The target was a protein annotated as Integron, from Erythrobacter insulae, possibly one domain of it.

Target sequence: MTQTERLIFISISAAALIAGGCTPDDYDRDGVSPTARSTQTGTPMRPVRIGFDGPRFDACAGSGRITNLNSKGENLLSVRDAPAGNAREIDQLGPGRNVSMCQQVGNWIGIVYAPESDEEINCGTSSPVQNVRNYEGVCNSGWVNENFVELMAG

Starting minibinder: NDYDFDFDAFERFIRDELRRMRANGARSNIGRFVGYIMWYVRRRLKDNPRQAEILERVRRIYDEFMQ

Predicted structure:
């Protein structure tokens, strides 16, 4: 790998890691504000869509891992029904959970992930779909803030 | 930063890595590599008006190698 190619990776890896400026103690579930229940749902529900990379790629080509949670708090990330901090919380994820990265809207990633009761389930995101469509498979889906998703290489 | 992103060098890097993977018989790794690259582009170029164009260029490079 040449110096130029290393600089591209270094810039890619080092650039704009906003999460690097925060400590784990400063985060709560979604890195925005604590939410006991969704009492402000001014953002309509938005399904996660899949297949944006076309029929020759997996329906969700990104592989992610939940990270940057505050270990001294509840250590859980809110999964929301729309890509906004005031959207309804529909699930919670612990650190280290694997997720498929399917869609990005602003600072939010639409994810698909196996339920804890069946982590071996085939979510259908690691194979192609013919056209872009809403995720309607057997797994869970929702929106998380991008600062809590580590992009996995490989 | 958009000013730090050299699109031509990026494309050369991708093509070199794909050639290396194909020559080494690591064809099963190509899809995961390109998936990683596409998501890197989505996040690195989130505010860049050329993001969609760059993603399409990455997909075309992949298609060329898989023919």

All structures and outcomes here were computed, and none was checked by experiment.

The first variant combined R32Y and R42Q in the binder's second helix. Arg32 had hydrogen-bonded to the backbone of the target's Gly154, and Arg42 had formed a salt bridge with target Asp53. The variant was predicted to bind much more weakly, so the starting sequence remained the working design. No reliable binding arrangement emerged, but a neutral glutamine cannot form that salt bridge, which may have been part of the cost.

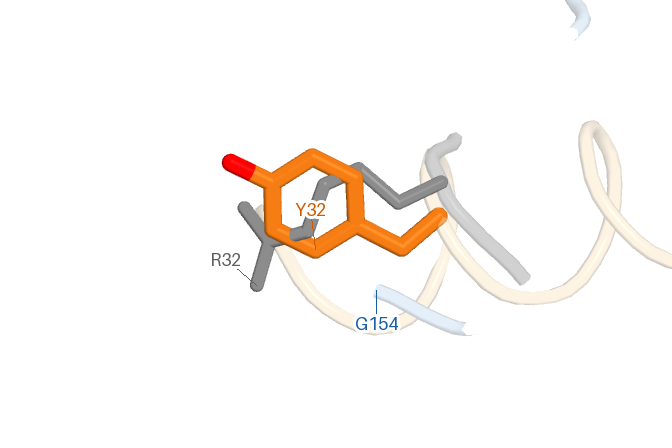
R32Y overlaid on the earlier pose near target Gly154, with the old side chain gray, the new one orange and target residues blue. Here and below, any dashes link polar atoms that lie close in one sampled model; some don't hold up in repeat predictions, and the text doesn't count them.

Next came M38P and K46R. Binder Met38 had rested against the target's Asp53 and Phe57, while Lys46, in a binder loop, had a hydrogen bond to target Asn107 and a salt bridge to target Glu146. Predicted binding was far weaker, and the binder could not be placed with confidence. Proline tends to break helices, making it the likelier culprit, although the substitutions were not separated.

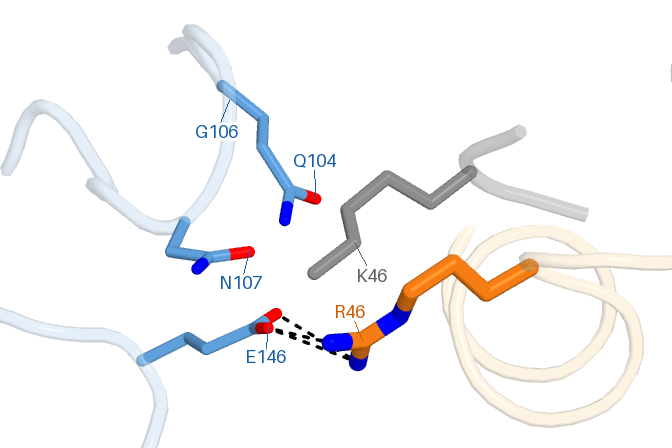
K46R beside target Gln104, Gly106, Asn107 and Glu146.

F10Y and R59F changed the first and third helices. Binder Phe10 had no lasting target contact, whereas Arg59 had paired with target Asp53 and leaned on target Phe57. This variant was also predicted to bind much more weakly. Phe59 still met Phe57, but the salt bridge was gone, and binder Asp63 no longer packed against target Arg56. Hydrophobic contact apparently could not replace the charge pair, though Tyr10 might also have disturbed the binder's fold.

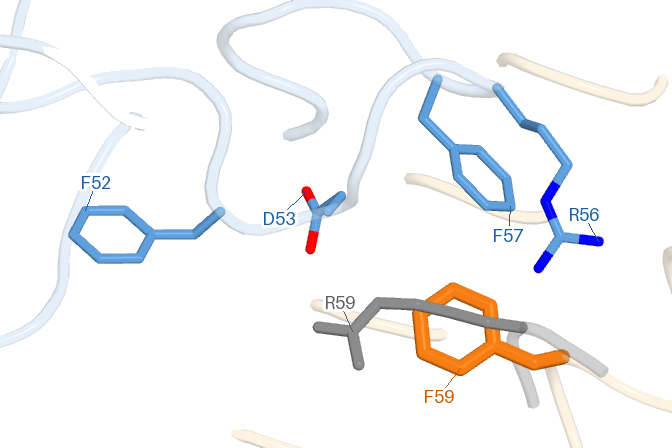
R59F with target Phe52, Asp53, Arg56 and Phe57.

R42T and K46W replaced the binder residues that bridged to the target's Asp53 and Glu146, respectively. The result was expected to bind far more weakly. Its placement was too uncertain to read contacts from, but removing positive partners from these acidic residues was a plausible cause.

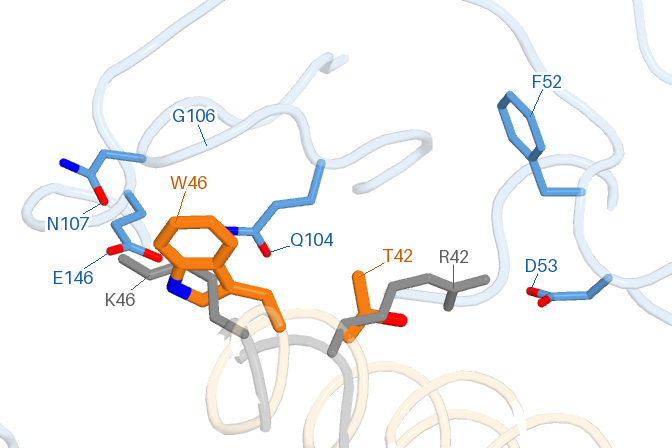
K46W and R42T overlaid on the earlier pose, near target Asp53, Asn107 and Glu146.

V34F and R42E altered binder Val34, which had touched target Phe57, and again Arg42, the partner of target Asp53. Modelled binding weakened sharply, with no dependable pose. Glutamate would put a negative charge beside Asp53, and the larger ring at binder position 34 might have crowded Phe57.

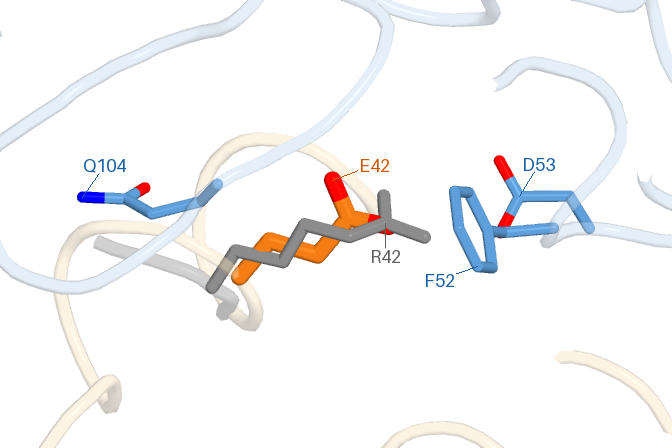
R42E overlaid on the earlier pose, with target Phe52, Asp53 and Gln104.

R44K was then paired with Y62D. Binder Arg44 had only grazed target Ser11, while Tyr62, in the binder's third helix, had lain against target Phe57. The pair was predicted to bind much more weakly and gave no convincing complex. Trading an aromatic ring for a short acid beside Phe57 seemed more damaging than exchanging one basic residue for another.

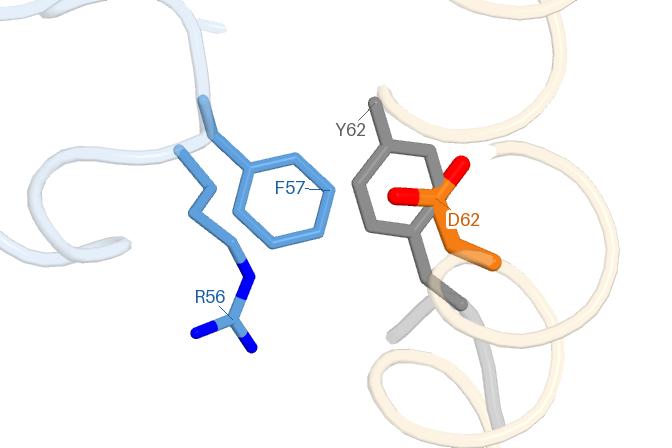
Y62D next to target Arg56 and Phe57.

G31R and M38L both fell in the second helix, where Gly31 had made no consistent contact and Met38 had met the target's Asp53 and Phe57. This variant was predicted to bind more tightly, and both substitutions entered the working design. Arg31 reached target Phe57 and formed a salt bridge with target Asp58, while Leu38 kept the methionine's partners. The added charge pair was an attractive explanation, and replacing glycine may have steadied the helix, but leucine could have contributed too.

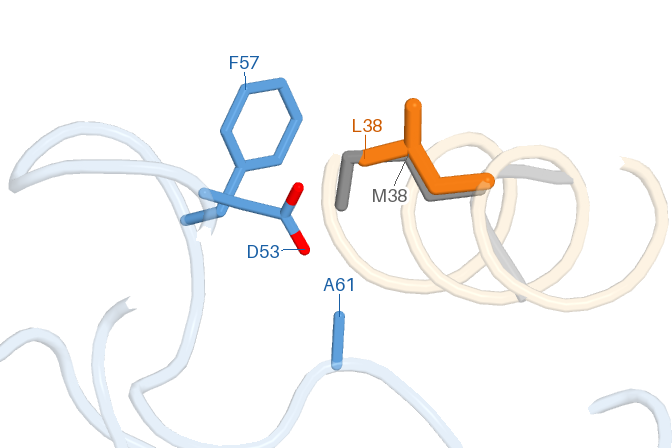
M38L among target Asp53, Phe57 and Ala61.

R31K and L38W revisited those positions, changing the arginine paired with target Asp58 and the leucine against target Asp53 and Phe57. Computed binding was far weaker than for the new working design, and the pose was unresolved. Tryptophan may have been too bulky for the leucine's space, and lysine may have reproduced arginine's reach poorly.

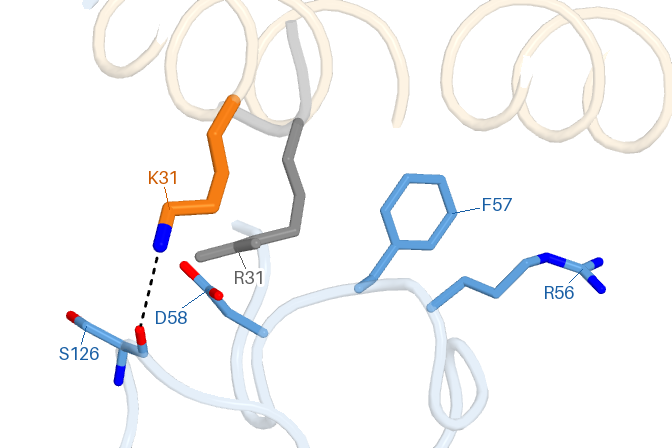
R31K with target Arg56, Phe57, Asp58 and Ser126.

In the variant carrying Y36Q and L38Y, the binder gave up a tyrosine that had covered target Leu151, Met152 and Ala153, along with the leucine beside target Asp53 and Phe57. It was predicted to bind much more weakly. The binder shifted, and Gln36 hydrogen-bonded to the backbone of target Ser63 and Met152. Tyr38, however, hardly reached the leucine's partners, binder Arg59 lost both of them too, and binder Trp39 lost target Ile109. A large ring at position 38 may have pried that side of the interface apart.

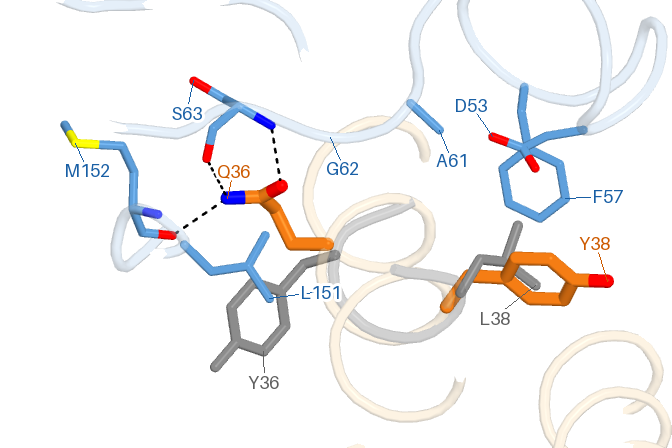
Y36Q and L38Y near target Asp53, Phe57, Ser63, Leu151 and Met152.

Y36R and W39M changed the same tyrosine and binder Trp39. The tryptophan had nestled among target Ala61, Gly62, Met101 through Gln104, Ile109 and Leu151, hydrogen-bonding to the Met101 backbone. Predicted binding fell steeply. In a shifted pose, Met39 retained only target Ala61, Gly62, Met101 and Leu151, and Arg36 bonded to the target's Met152 backbone without the tyrosine's packing. Losing neighbouring aromatic rings together probably left too much surface uncovered.

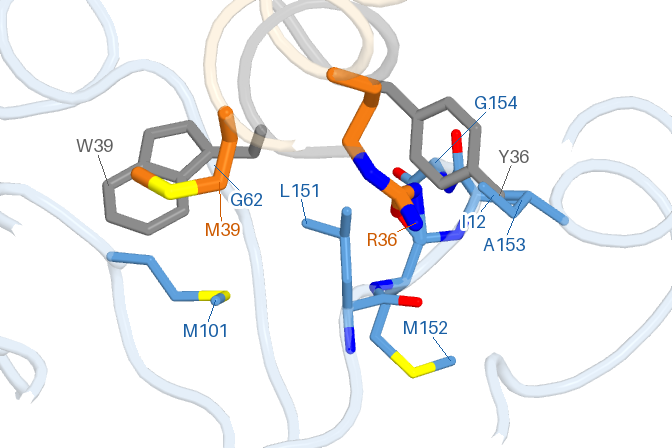
W39M and Y36R near target Gly62, Met101, Leu151 and Met152.

R31G and Y36S removed the binder's arginine at target Phe57 and Asp58 and shortened the tyrosine lying along target Leu151 to Ala153. The variant was expected to bind more weakly. The binder moved, Gly31 made no stable contact, and Ser36 merely brushed the target. The lost salt bridge and the reduced packing could each have mattered.

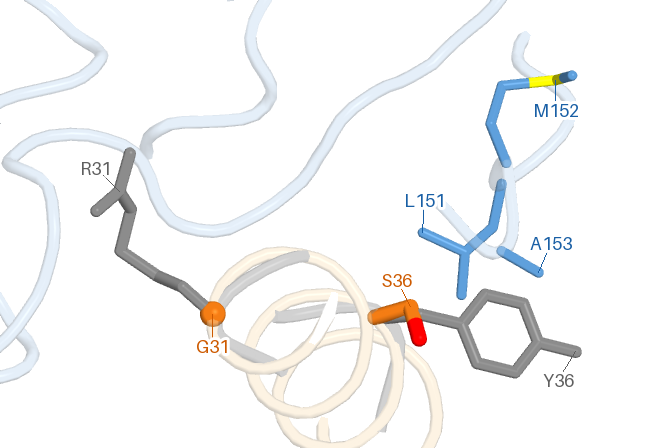
Y36S and R31G, with the old binder overlaid on the new pose, near target Leu151, Met152 and Ala153.

F10L and Y36N followed, at the binder's noncontacting Phe10 and the tyrosine over target Leu151 to Ala153. This combination was predicted to bind more tightly and became the working design. In an adjusted pose, Asn36 hydrogen-bonded to the backbone of target Ser63 and Met152 while still touching Leu151. Binder Lys46 gained a bond to the target's Gly106 backbone, though binder Arg59 came near the like-charged target Arg56. A small amide seemed to suit this exposed backbone. Glutamine had made the same bonds alongside L38Y, however, so they were no guarantee, and Leu10 may have helped within the binder.

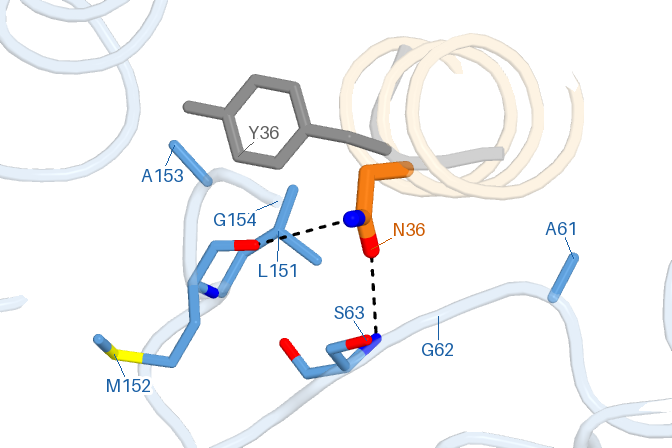
Y36N with target Ser63, Leu151, Met152 and Ala153.

F13Y and R32K involved binder Phe13, which in this pose had no persistent target contact, and Arg32, which now only skimmed target Ala61 and Ser63. Predicted binding was about the same, and neither substitution was kept. Tyr13 touched target Glu5, while Lys32 gained a salt bridge to target Asp58 and a hydrogen bond to target Ser126. The contacts did not explain the lack of benefit.

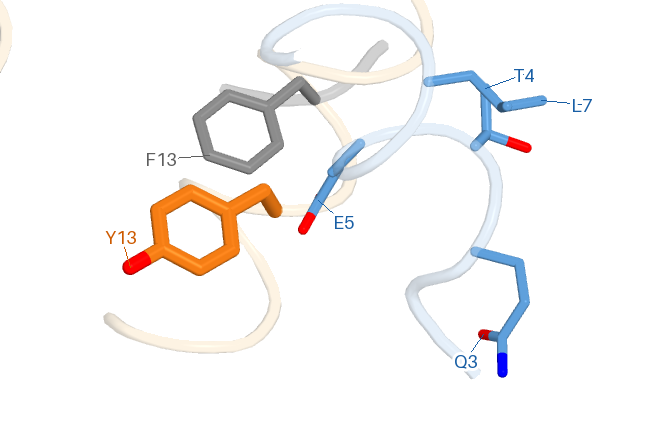
F13Y near target Gln3, Thr4, Glu5 and Leu7.

E17H and R31Q changed binder Glu17, which had no regular target partner, and Arg31, which had lain against target Phe57 and paired with target Asp58. The variant was predicted to bind far more weakly. Gln31 kept Phe57 but lost the salt bridge, the pose moved, and binder Lys46 released target Gly106. This suggested that the charge at position 31 mattered, although an effect of His17 could not be excluded.

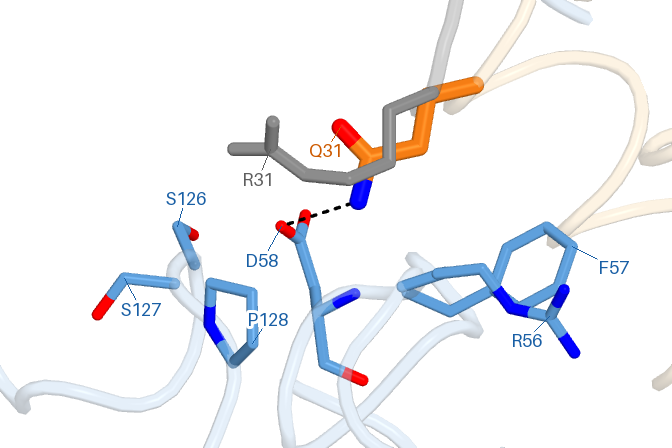
R31Q beside target Phe57, Asp58 and Ser126.

With V34L and R44I, the affected binder residues were the valine against target Phe57 and an arginine without a steady contact. Binding was modelled as weaker. Despite its greater size, Leu34 scarcely met Phe57; Ile44 found no lasting partner, and binder Tyr62 picked up target Arg56. Valine's compact shape may have fitted better, or isoleucine may have acted indirectly.

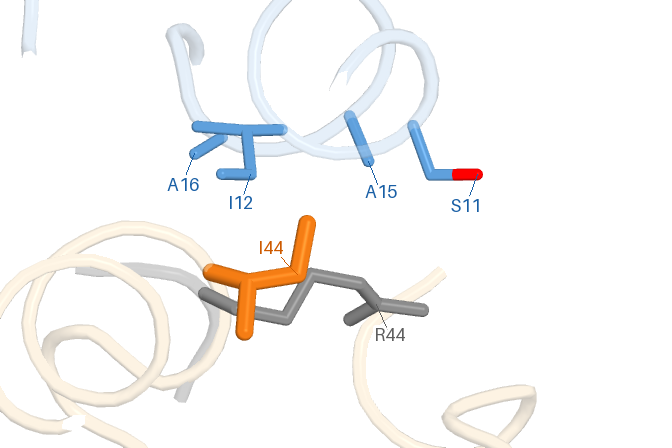
R44I with target Ser11, Ile12, Ala15 and Ala16.

F33W came with R43V. Binder Phe33 had no sustained contact, but Arg43 had rested on target Met101 and hydrogen-bonded to the backbone of target Glu146 and Val149. The pair was expected to bind much more weakly. Val43 touched target Gln104 instead, and Trp33 grazed target Ala153. As the binder shifted, its Arg31 gained a bond to target Ser126, but its Trp39 and Lys46 lost their bonds to the target backbone. Valine's side chain cannot donate hydrogen bonds, so that substitution probably loosened the surrounding region.

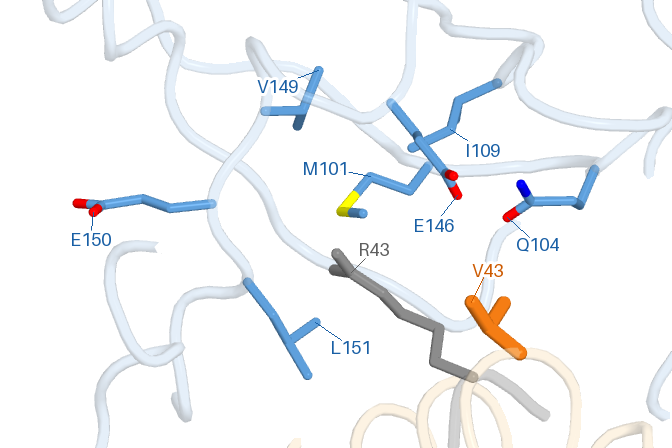
R43V among target Met101, Gln104, Glu146 and Val149.

A9E and F13Y sat in the binder's first helix, where neither original residue consistently met the target. Computed binding was essentially unchanged, and the working design stayed. Tyr13 touched target Arg6 this time, while Glu9 found no regular partner. The tyrosine's changing partners suggested an incidental contact.

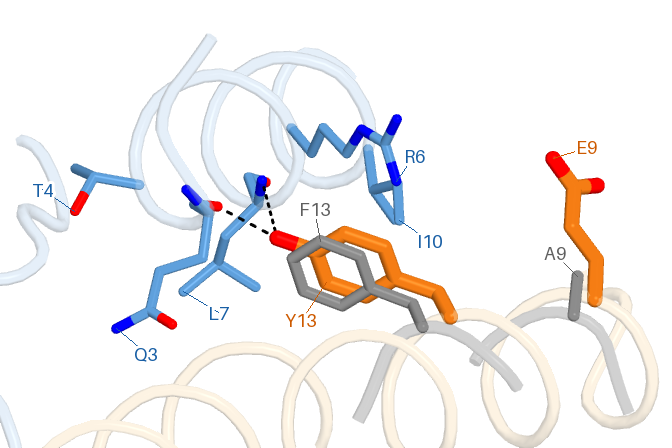
F13Y and A9E near target Arg6, Leu7 and Ile10.

F13Y was also combined with W39M, replacing the binder's noncontacting phenylalanine and the tryptophan seated around target Met101. The variant was predicted to bind about as tightly as the working design and was not adopted. Tyr13 made no firm contact, and in a shifted pose Met39 lay against target Gly62, Met101, Gln104, Ile109 and Leu151. Binder Arg43 gained target Ile109 and a salt bridge to target Glu146, while binder Lys46 lost some of its hold. Methionine apparently could serve here with help from Arg43, so the earlier loss with Y36R could not simply be assigned to W39M.

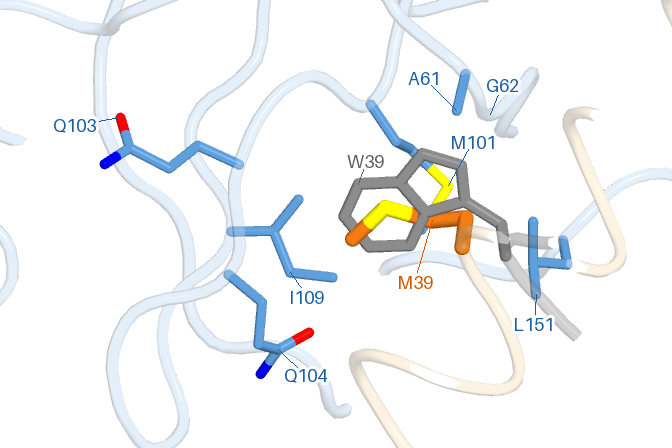
W39M with target Gly62, Met101, Gln104, Ile109 and Leu151.

L38F and Y62Q changed binder residues that both bordered target Phe57, with Leu38 also touching target Asp53. This variant was predicted to bind much more weakly and had no trustworthy pose. Crowding at position 38 and loss of the ring at position 62 were both plausible reasons, consistent with earlier variants.

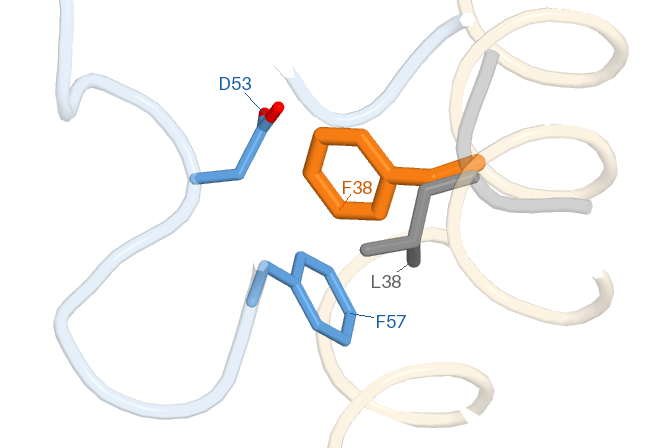
L38F beside target Asp53 and Phe57.

The best design overall carried F10L, G31R, Y36N and M38L. It had a confidently modelled interface and was predicted to bind much more tightly than the starting design.

Final sequence: NDYDFDFDALERFIRDELRRMRANGARSNIRRFVGNILWYVRRRLKDNPRQAEILERVRRIYDEFMQ

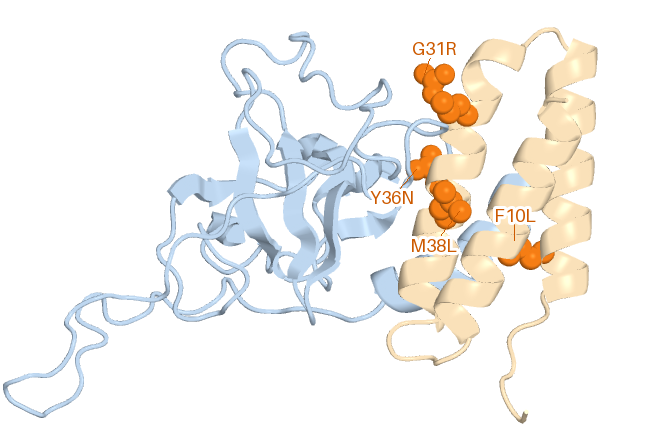
The final complex, with the target pale blue, the binder pale orange and side chains differing from the start as orange spheres.

Because substitutions came in pairs, the preferences at single positions remained inferences. The predictions favored surrounding target Phe57 with the binder's compact Val34 and Leu38 and aromatic Tyr62. They also favored positive partners for the target's acids: binder Arg31 for Asp58, Arg42 and Arg59 for Asp53, and Lys46 for Glu146. Binder Asp63 paired with target Arg56 and binder Tyr40 touched target Ile12, though neither was varied.

Along the target's exposed backbone, the predictions favored hydrogen-bonding side chains, with a small amide at binder position 36 and arginine at 43. Position 39 suited a sizeable hydrophobic residue against target Met101, Ile109 and Leu151, with tryptophan retained and methionine tolerated in one setting. The changes to avoid were proline or aromatic rings at 38, larger residues at 34, small polar residues at 62, and loss of the arginines at 31, 42, 43 or 59, all of which accompanied weaker predicted binding.